The target was an AtuA-like ferredoxin-fold domain-containing protein, or possibly one domain of it.

Target sequence: MKKIQLKKIAHARSGDKGDSSNVGLIAYKQEYYPILCAQVTPEAVRRHFSKIANGPVDRYEVPNLLALNFIIHDSLGGGGTESLKTDAQGKTHGMGLLEMEIEVPDDLIVA

Starting antibody Fv, numbered sequentially along each chain: VH: QVQLQQSGPELEKPGASVKISCKASGYTFTNYNMNWVKQSHGKSLEWIGLIIIQGGYTSYNQKFRGKATLTVDKSSSTAYMDLLSLTSEDSAVYFCARQKPSEENLDYWGSGTPVTVSS VL: DIELTQSPAIMSASPGEKVTMTCSASSSVFSIHWYQQKSGTSPKRWIYDTSKLASGVPGRFSGSGSGNSYSLTISSVEAEDDATYYCQQQRGLSITFGSGTKVEIK

Predicted structure:
Amino acid sequence: MKKIQLKKIAHARSGDKGDSSNVGLIAYKQEYYPILCAQVTPEAVRRHFSKIANGPVDRYEVPNLLALNFIIHDSLGGGGTESLKTDAQGKTHGMGLLEMEIEVPDDLIVA
Amino acid sequence: QVQLQQSGPELEKPGASVKISCKASGYTFTNYNMNWVKQSHGKSLEWIGLIIIQGGYTSYNQKFRGKATLTVDKSSSTAYMDLLSLTSEDSAVYFCARQKPSEENLDYWGSGTPVTVSS
Amino acid sequence: DIELTQSPAIMSASPGEKVTMTCSASSSVFSIHWYQQKSGTSPKRWIYDTSKLASGVPGRFSGSGSGNSYSLTISSVEAEDDATYYCQQQRGLSITFGSGTKVEIK
């Protein structure tokens, strides 16, 4: 097993709804999807965002799109007319998620 | 009704190999991970490794690399563990345990397969 | 890797007593899971995600904790609670178990 960041095998999309953030994580290839499912758990995402999220994380699987959709509750610190929140470095939740490290088989070919 | 039916007790000589089976029923086999756990008599539980059944990917506890090999037969909904080069230290009860990929816990366990390595 | 240390290793209790056992992690974890194993049987998932009771688990059981320190409490023990309790965590794909706490009911 070797460690890689998610960005090597997936891309991400972010949006907000109320006090929650929606993050989609989409595998580049079908062979990557089971690896994402096994390692990018709600608890792993909650750990990854522990400094900015106080609520639970829900995960929804969309296998026909090779996607995992996350709802990260209590992640925005309030509402109003503002569209998106970023961290102290200006990163969206999708950009931040792609930095997560996971373990993959040594022989897995990544783009 | 979820069931994990494990193969029966094994008695083997040092240096031999054994293959333990875990037949799953009552759920979609390929939607879950399968873990294997060792319990020596009077000792705690040791995680051996898992197989991500859908992709066939395995991850092992470093202690068991080269000792254990995890495989599956999707058509029979059966997980297997091969133990190689048996010694008396391999005498234990071995469990298979199901894991939902979205969870970090083991929700159903097999009945266990005793393995005894005699000298 | 993360080590889980359970304390005490063995405890005795009389029916009706409150018992508390601990699971200490060598590094901070976000969740601990607990398994009950009676002599000669397979472990059963007992408490998961720190505080959620598995199906069929009596309400006298509870789990709590955060960071490095987690506990399982039985508010009023019964004879059927005589078992060994193991804690567990996962990081990435790697799982570790605690050494167990054996509860003996007199």

All structures were modeled, so every effect on binding described here is a prediction and none was measured.

Mutating VH glycine 55 to threonine was predicted to diminish binding sharply. Gly55, in CDR-H2, had only grazed target Pro34, and the mutant could not be placed on the target with confidence. Glycine permits tight backbone turns and takes little room, so a branched side chain may have strained or crowded the loop. The starting design remained the reference, the best design so far.

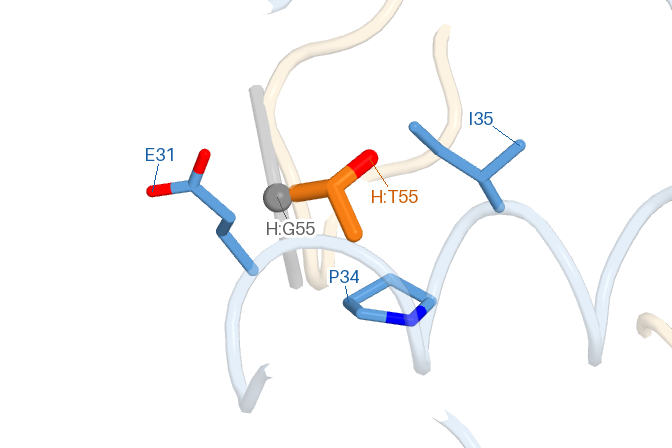
VH glycine 55 to threonine is overlaid on the earlier pose near target Glu31, Pro34 and Ile35, with the old residue gray, the new one orange and the target blue. Only one of the repeated predictions is pictured each time, with dashes for its possible hydrogen bonds; the text follows the consensus of the predictions, so the two can differ.

VH leucine 106 to proline came out ahead in the prediction and became the reference. Neither residue at this CDR-H3 position touched the target consistently, but VH Glu104 now packed against target Thr41, and VL Leu93 against target Ala38. Proline restricts the backbone and may have steadied the loop, although the contacts did not reveal how.

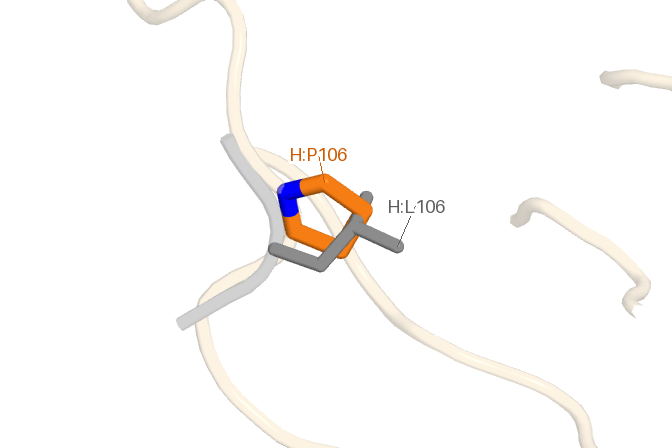
VH leucine 106 to proline is shown, with no target residue near enough to draw.

Combining VH isoleucine 52 to proline with VH glutamate 104 to phenylalanine gave a large predicted loss. In the reference, Ile52 of CDR-H2 rested on target Pro34 and Ala38. Glu104 hydrogen-bonded to target Thr41, lay against Thr41 and Glu43, and formed a salt bridge with Arg47. The mutant had no reliable pose. Proline could have distorted CDR-H2 and phenylalanine could not make the polar bonds, but the two effects were not separable.

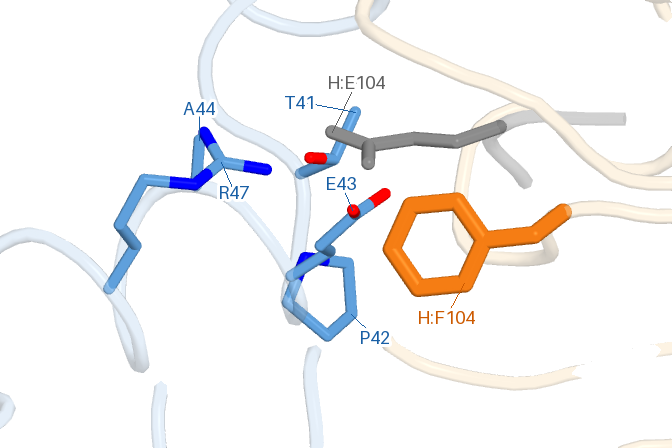
VH glutamate 104 to phenylalanine is shown with target Thr41, Glu43 and Arg47.

For VH glutamate 104 to aspartate alone, the predicted effect was strongly negative. No dependable binding mode emerged, even though the charge was preserved. Aspartate is one methylene shorter, which suggested that the carboxylate needed glutamate's reach to meet target Thr41 and Arg47.

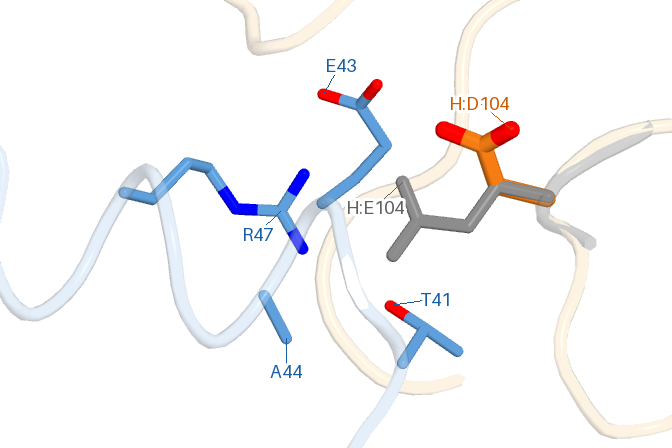
VH glutamate 104 to aspartate is overlaid on the earlier pose beside target Thr41, Glu43 and Arg47.

A mutant carrying VH asparagine 33 to alanine and VH serine 102 to aspartate came out far behind in the prediction. Asn33, in CDR-H1, had brushed target Ala38, while Ser102, in CDR-H3, lay at the edge of contact with target Cys37, Thr41, Pro42, Arg59 and Glu61. The mutant's position was uncertain. Alanine may have left a gap, or aspartate may have been repelled by Glu61 despite the nearby arginine.

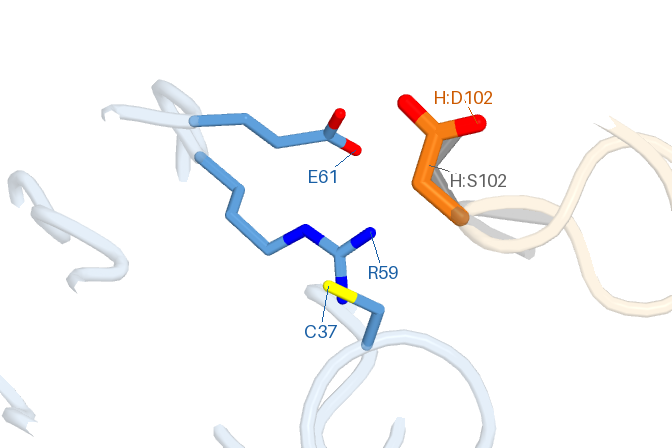
VH serine 102 to aspartate is overlaid on the earlier pose near target Cys37, Arg59 and Glu61.

A large predicted loss followed from VL glycine 92 to asparagine. This CDR-L3 glycine had made only faint contact with target Arg47, too little to explain why the mutant lacked a convincing pose. The loop may have depended on glycine's flexibility or small size, next to the packing residue VL Leu93.

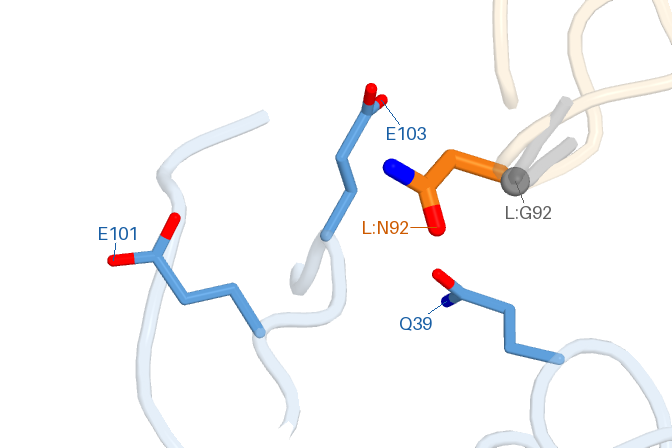
VL glycine 92 to asparagine is overlaid on the earlier pose near target Gln39, Glu101 and Glu103.

Together, VH glutamate 104 to leucine and VL phenylalanine 30 to valine were predicted to diminish binding greatly. Phe30, in CDR-L1, had covered helical target residues Arg46, Arg47 and Ser50, where a broad ring could lie along the arginine side chains. Valine offered much less surface, and leucine could not replace the polar bonds of Glu104. Either change might have accounted for the absence of a reliable pose.

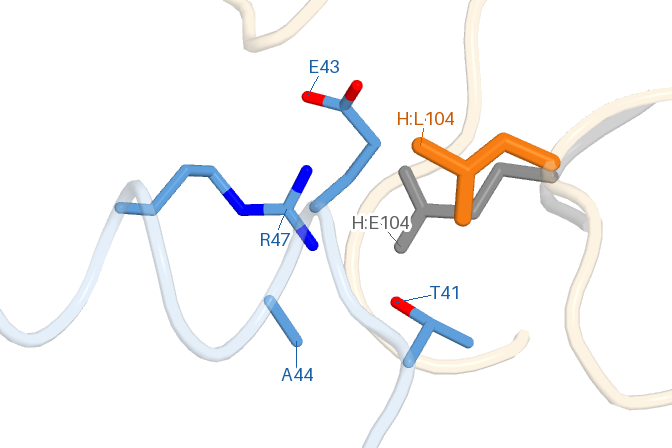
VH glutamate 104 to leucine is overlaid on the earlier pose beside target Thr41, Glu43 and Arg47.

VH glycine 55 to glutamate fell far behind the reference in the prediction. As with threonine, the light touch on target Pro34 gave way to an uncertain placement. That two such different side chains fared alike pointed to a need for glycine itself, rather than a problem specific to branching or charge.

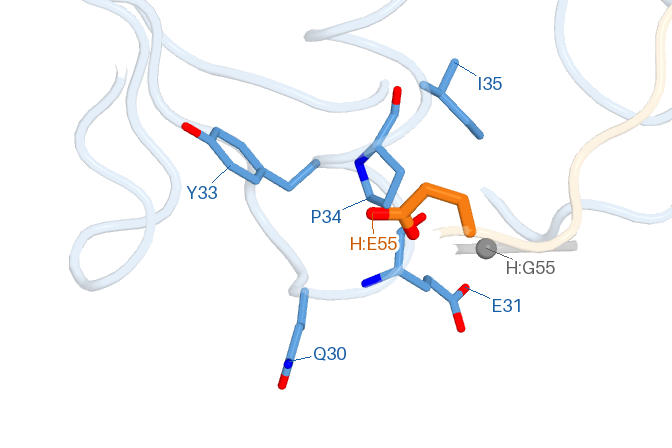
VH glycine 55 to glutamate is overlaid on the earlier pose near target Glu31, Tyr33 and Pro34.

The predicted effect of VH isoleucine 52 to methionine with VL leucine 93 to threonine was strongly negative. Ile52 had packed on target Pro34 and Ala38, and Leu93 on Ala38 and Gln39, so both mutations altered the hydrophobic cover of one helical patch. Methionine is more flexible and threonine shorter and more polar. Either could have loosened the fit, and no trustworthy complex was obtained.

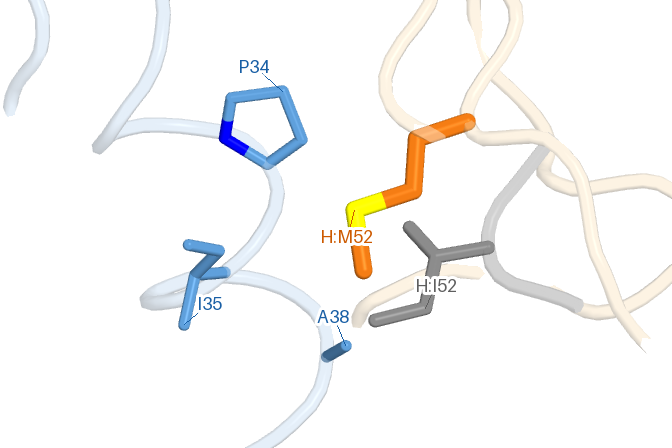
VH isoleucine 52 to methionine is shown with target Pro34, Ile35 and Ala38.

Pairing VL aspartate 49 to serine with VL leucine 93 to threonine also produced a large predicted loss. Asp49, in CDR-L2, had sat close to the similarly charged target Glu43, so a neutral serine might have eased repulsion. Yet the mutant had no well-defined pose. Sharing Thr93 with the previous mutant cast suspicion on lost packing at target Ala38 and Gln39, though that mutation was never tested alone.

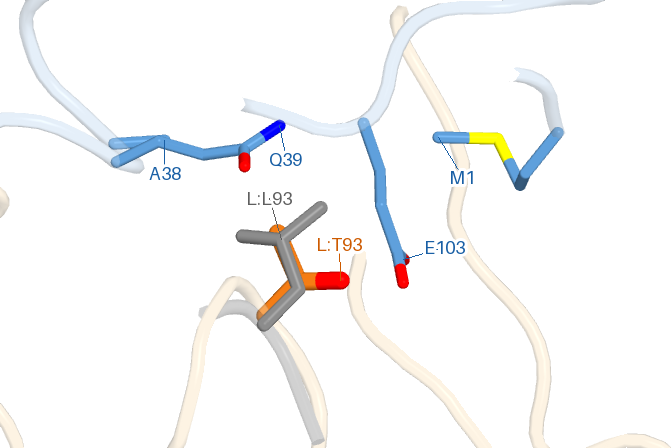
VL leucine 93 to threonine is shown with target Met1, Ala38, Gln39 and Glu103.

VH tyrosine 57 to glutamate plus VL leucine 93 to aspartate was predicted to diminish binding severely. Tyr57, in CDR-H2, had hydrogen-bonded to the backbone of target Glu31 and packed on Ile35 and Pro105. The mutant could not be positioned reliably. Two packing side chains had become carboxylates facing a surface with acidic residues of its own, so both lost packing and repulsion were plausible causes.

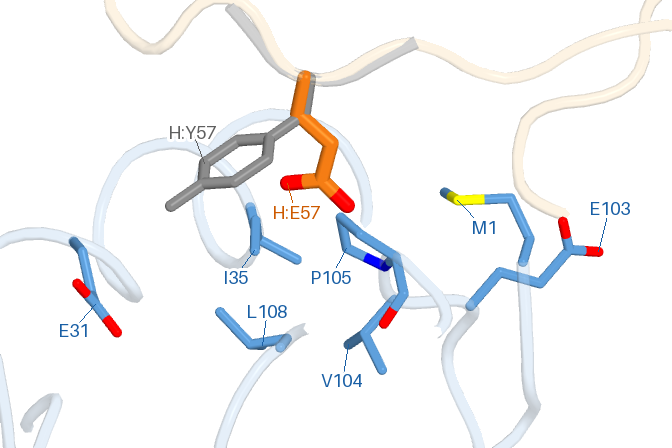
VH tyrosine 57 to glutamate is overlaid on the earlier pose near target Glu31, Ile35 and Pro105.

VL glutamine 90 to lysine was predicted to boost binding, and it joined VH Pro106 in the reference. In CDR-L3, Gln90 had skimmed target Arg47, whereas Lys90 lightly touched Ala38, Thr41 and Glu43. Target Glu43 gained a hydrogen bond from VL Ser31 and packing from VL Phe30. Meanwhile, VH Glu104 lost its salt bridge to Arg47 and lay close to the negative charge of Glu43. The lysine may have offset this cluster of acids, and the salt bridge was evidently dispensable in this setting.

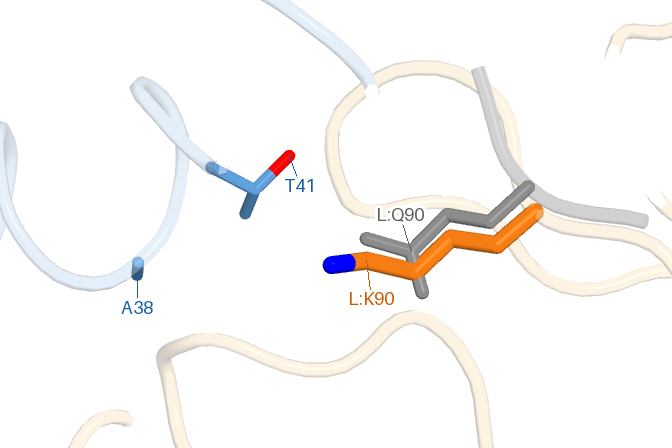
VL glutamine 90 to lysine is shown with target Ala38 and Thr41.

VH asparagine 33 to leucine together with VH asparagine 105 to tyrosine brought a predicted gain, and both were carried into the reference. Leu33 packed against target Ala38, which asparagine had only brushed, a sensible match of hydrocarbon to a methyl group. Position 105 in CDR-H3 made no lasting target contact before or after, and VL Phe30 lost its contact with target Ser50. The new packing was the visible explanation, but an indirect contribution from Tyr105 could not be excluded.

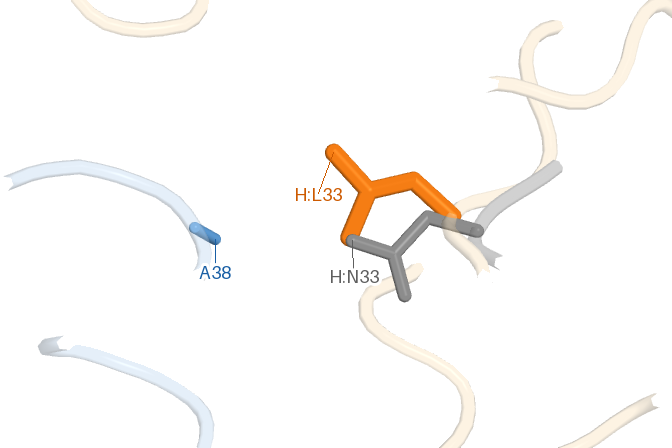
VH asparagine 33 to leucine is shown with target Ala38.

With VH isoleucine 53 to valine, predicted binding was essentially unchanged, and the reference kept isoleucine. Neither side chain engaged the target consistently, despite lying between two contact residues of CDR-H2. Removing one methyl group while keeping the branched shape apparently mattered little here.

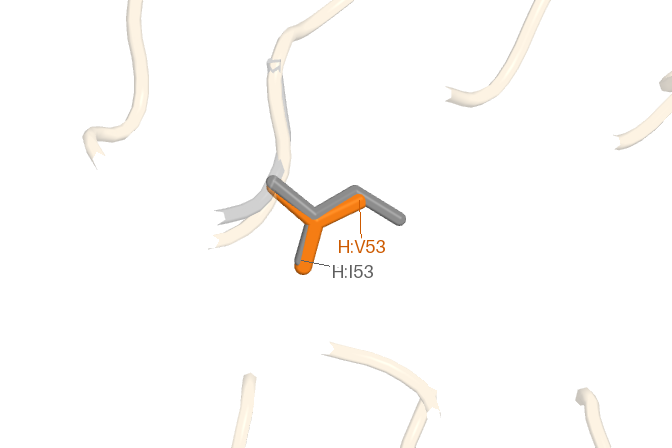
VH isoleucine 53 to valine is shown, with no target residue near enough to draw.

VH tyrosine 57 to serine came out far behind in the prediction. Serine still touched target Pro105 and formed a hydrogen bond to Asp107, but the Glu31 backbone bond and the packing of this position on Ile35 were gone. The pose shifted: VH Ile52 gained target Ile35 and Pro105, VH Gln54 traded Pro34 for Gln30, and both VH Leu33 and Ile52 left Ala38. Tyrosine's long aromatic side chain seemed to have held the antibody in register, a role that a new hydrogen bond did not replace.

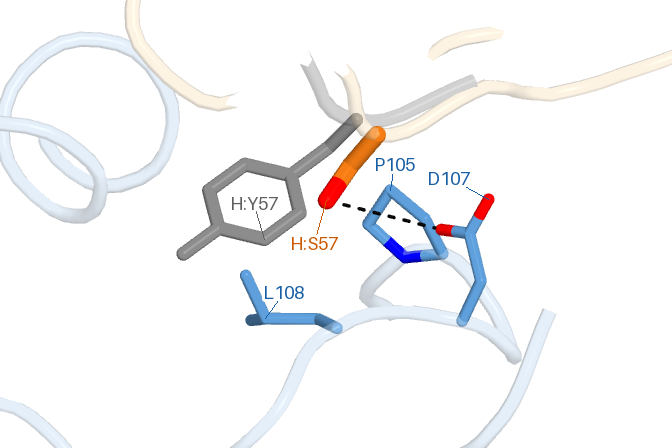
VH tyrosine 57 to serine is shown with target Pro105, Asp107 and Leu108, the old binder overlaid on the new pose.

Changing VH isoleucine 52 to tyrosine led to a large predicted loss. Tyr52 kept target Pro34 and reached Ile35 and Pro105, but gave up Ala38. VH Leu33 also left Ala38, VH Gln54 left Pro34, and VH Tyr57 lost its bond to the Glu31 backbone. The ring was probably too bulky, making its own contacts at its neighbors' expense.

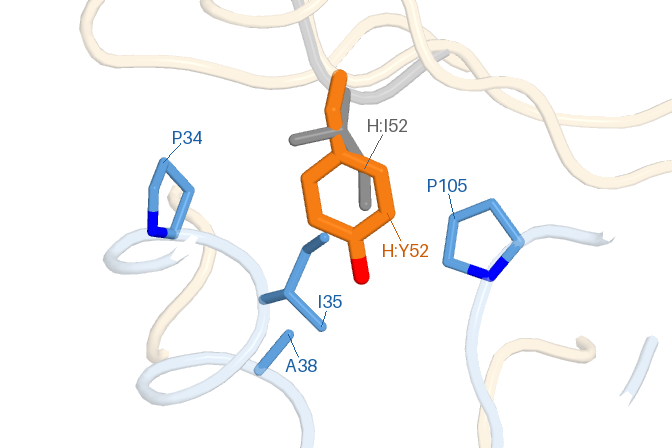
VH isoleucine 52 to tyrosine is shown with target Pro34, Ile35, Ala38 and Pro105, the old binder overlaid on the new pose.

The best design overall carried VH Leu33, Tyr105 and Pro106 with VL Lys90. It came out far ahead of the starting antibody in the prediction, with a confidently modeled interface.

Final sequence: VH: QVQLQQSGPELEKPGASVKISCKASGYTFTNYLMNWVKQSHGKSLEWIGLIIIQGGYTSYNQKFRGKATLTVDKSSSTAYMDLLSLTSEDSAVYFCARQKPSEEYPDYWGSGTPVTVSS VL: DIELTQSPAIMSASPGEKVTMTCSASSSVFSIHWYQQKSGTSPKRWIYDTSKLASGVPGRFSGSGSGNSYSLTISSVEAEDDATYYCQQKRGLSITFGSGTKVEIK

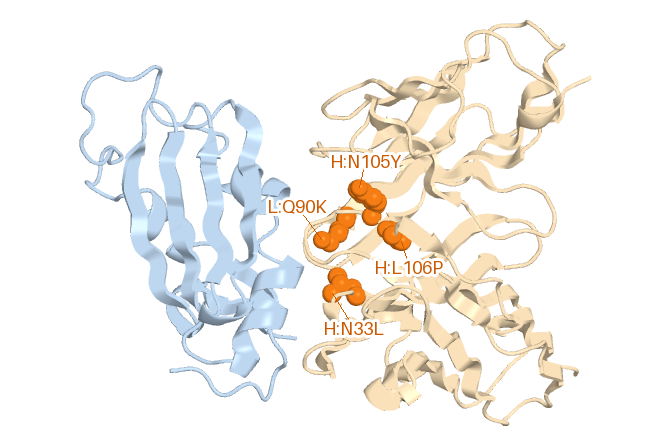
The whole final complex is shown with the target pale blue, the antibody pale orange and the mutated side chains as orange spheres.

The predictions favored close hydrophobic packing on the target's helical patch from Pro34 to Gln39. Aliphatic VH Leu33, VH Ile52 and VL Leu93 converged on Ala38, supported by VH Gln54 on Pro34 and VH Pro101 on Cys37. Beside this patch, they favored tyrosine at VH 57, able both to cover Ile35 and Pro105 and to reach the Glu31 backbone. On the more polar stretch, the preferred arrangement had a full-length glutamate at VH 104 bonding to Thr41, VL Ser31 bonding to Glu43 with a lysine nearby at VL 90, and aromatic VL Phe30 against Glu43, Arg46 and Arg47. Proline at VH 106 was favored without touching the target.

The predictions argued against replacing the glycines at VH 55 and VL 92, shortening VH Glu104 or Tyr57, and putting a bulky ring at VH 52. Small polar or acidic residues at VL 93 also looked unfavorable, though only from paired mutants. Like charges remained between VH Glu104 and target Glu43 and between VL Arg91 and target Arg47, but the models favored preserving the fit around Ala38 and the bond to Thr41 even with those imperfections.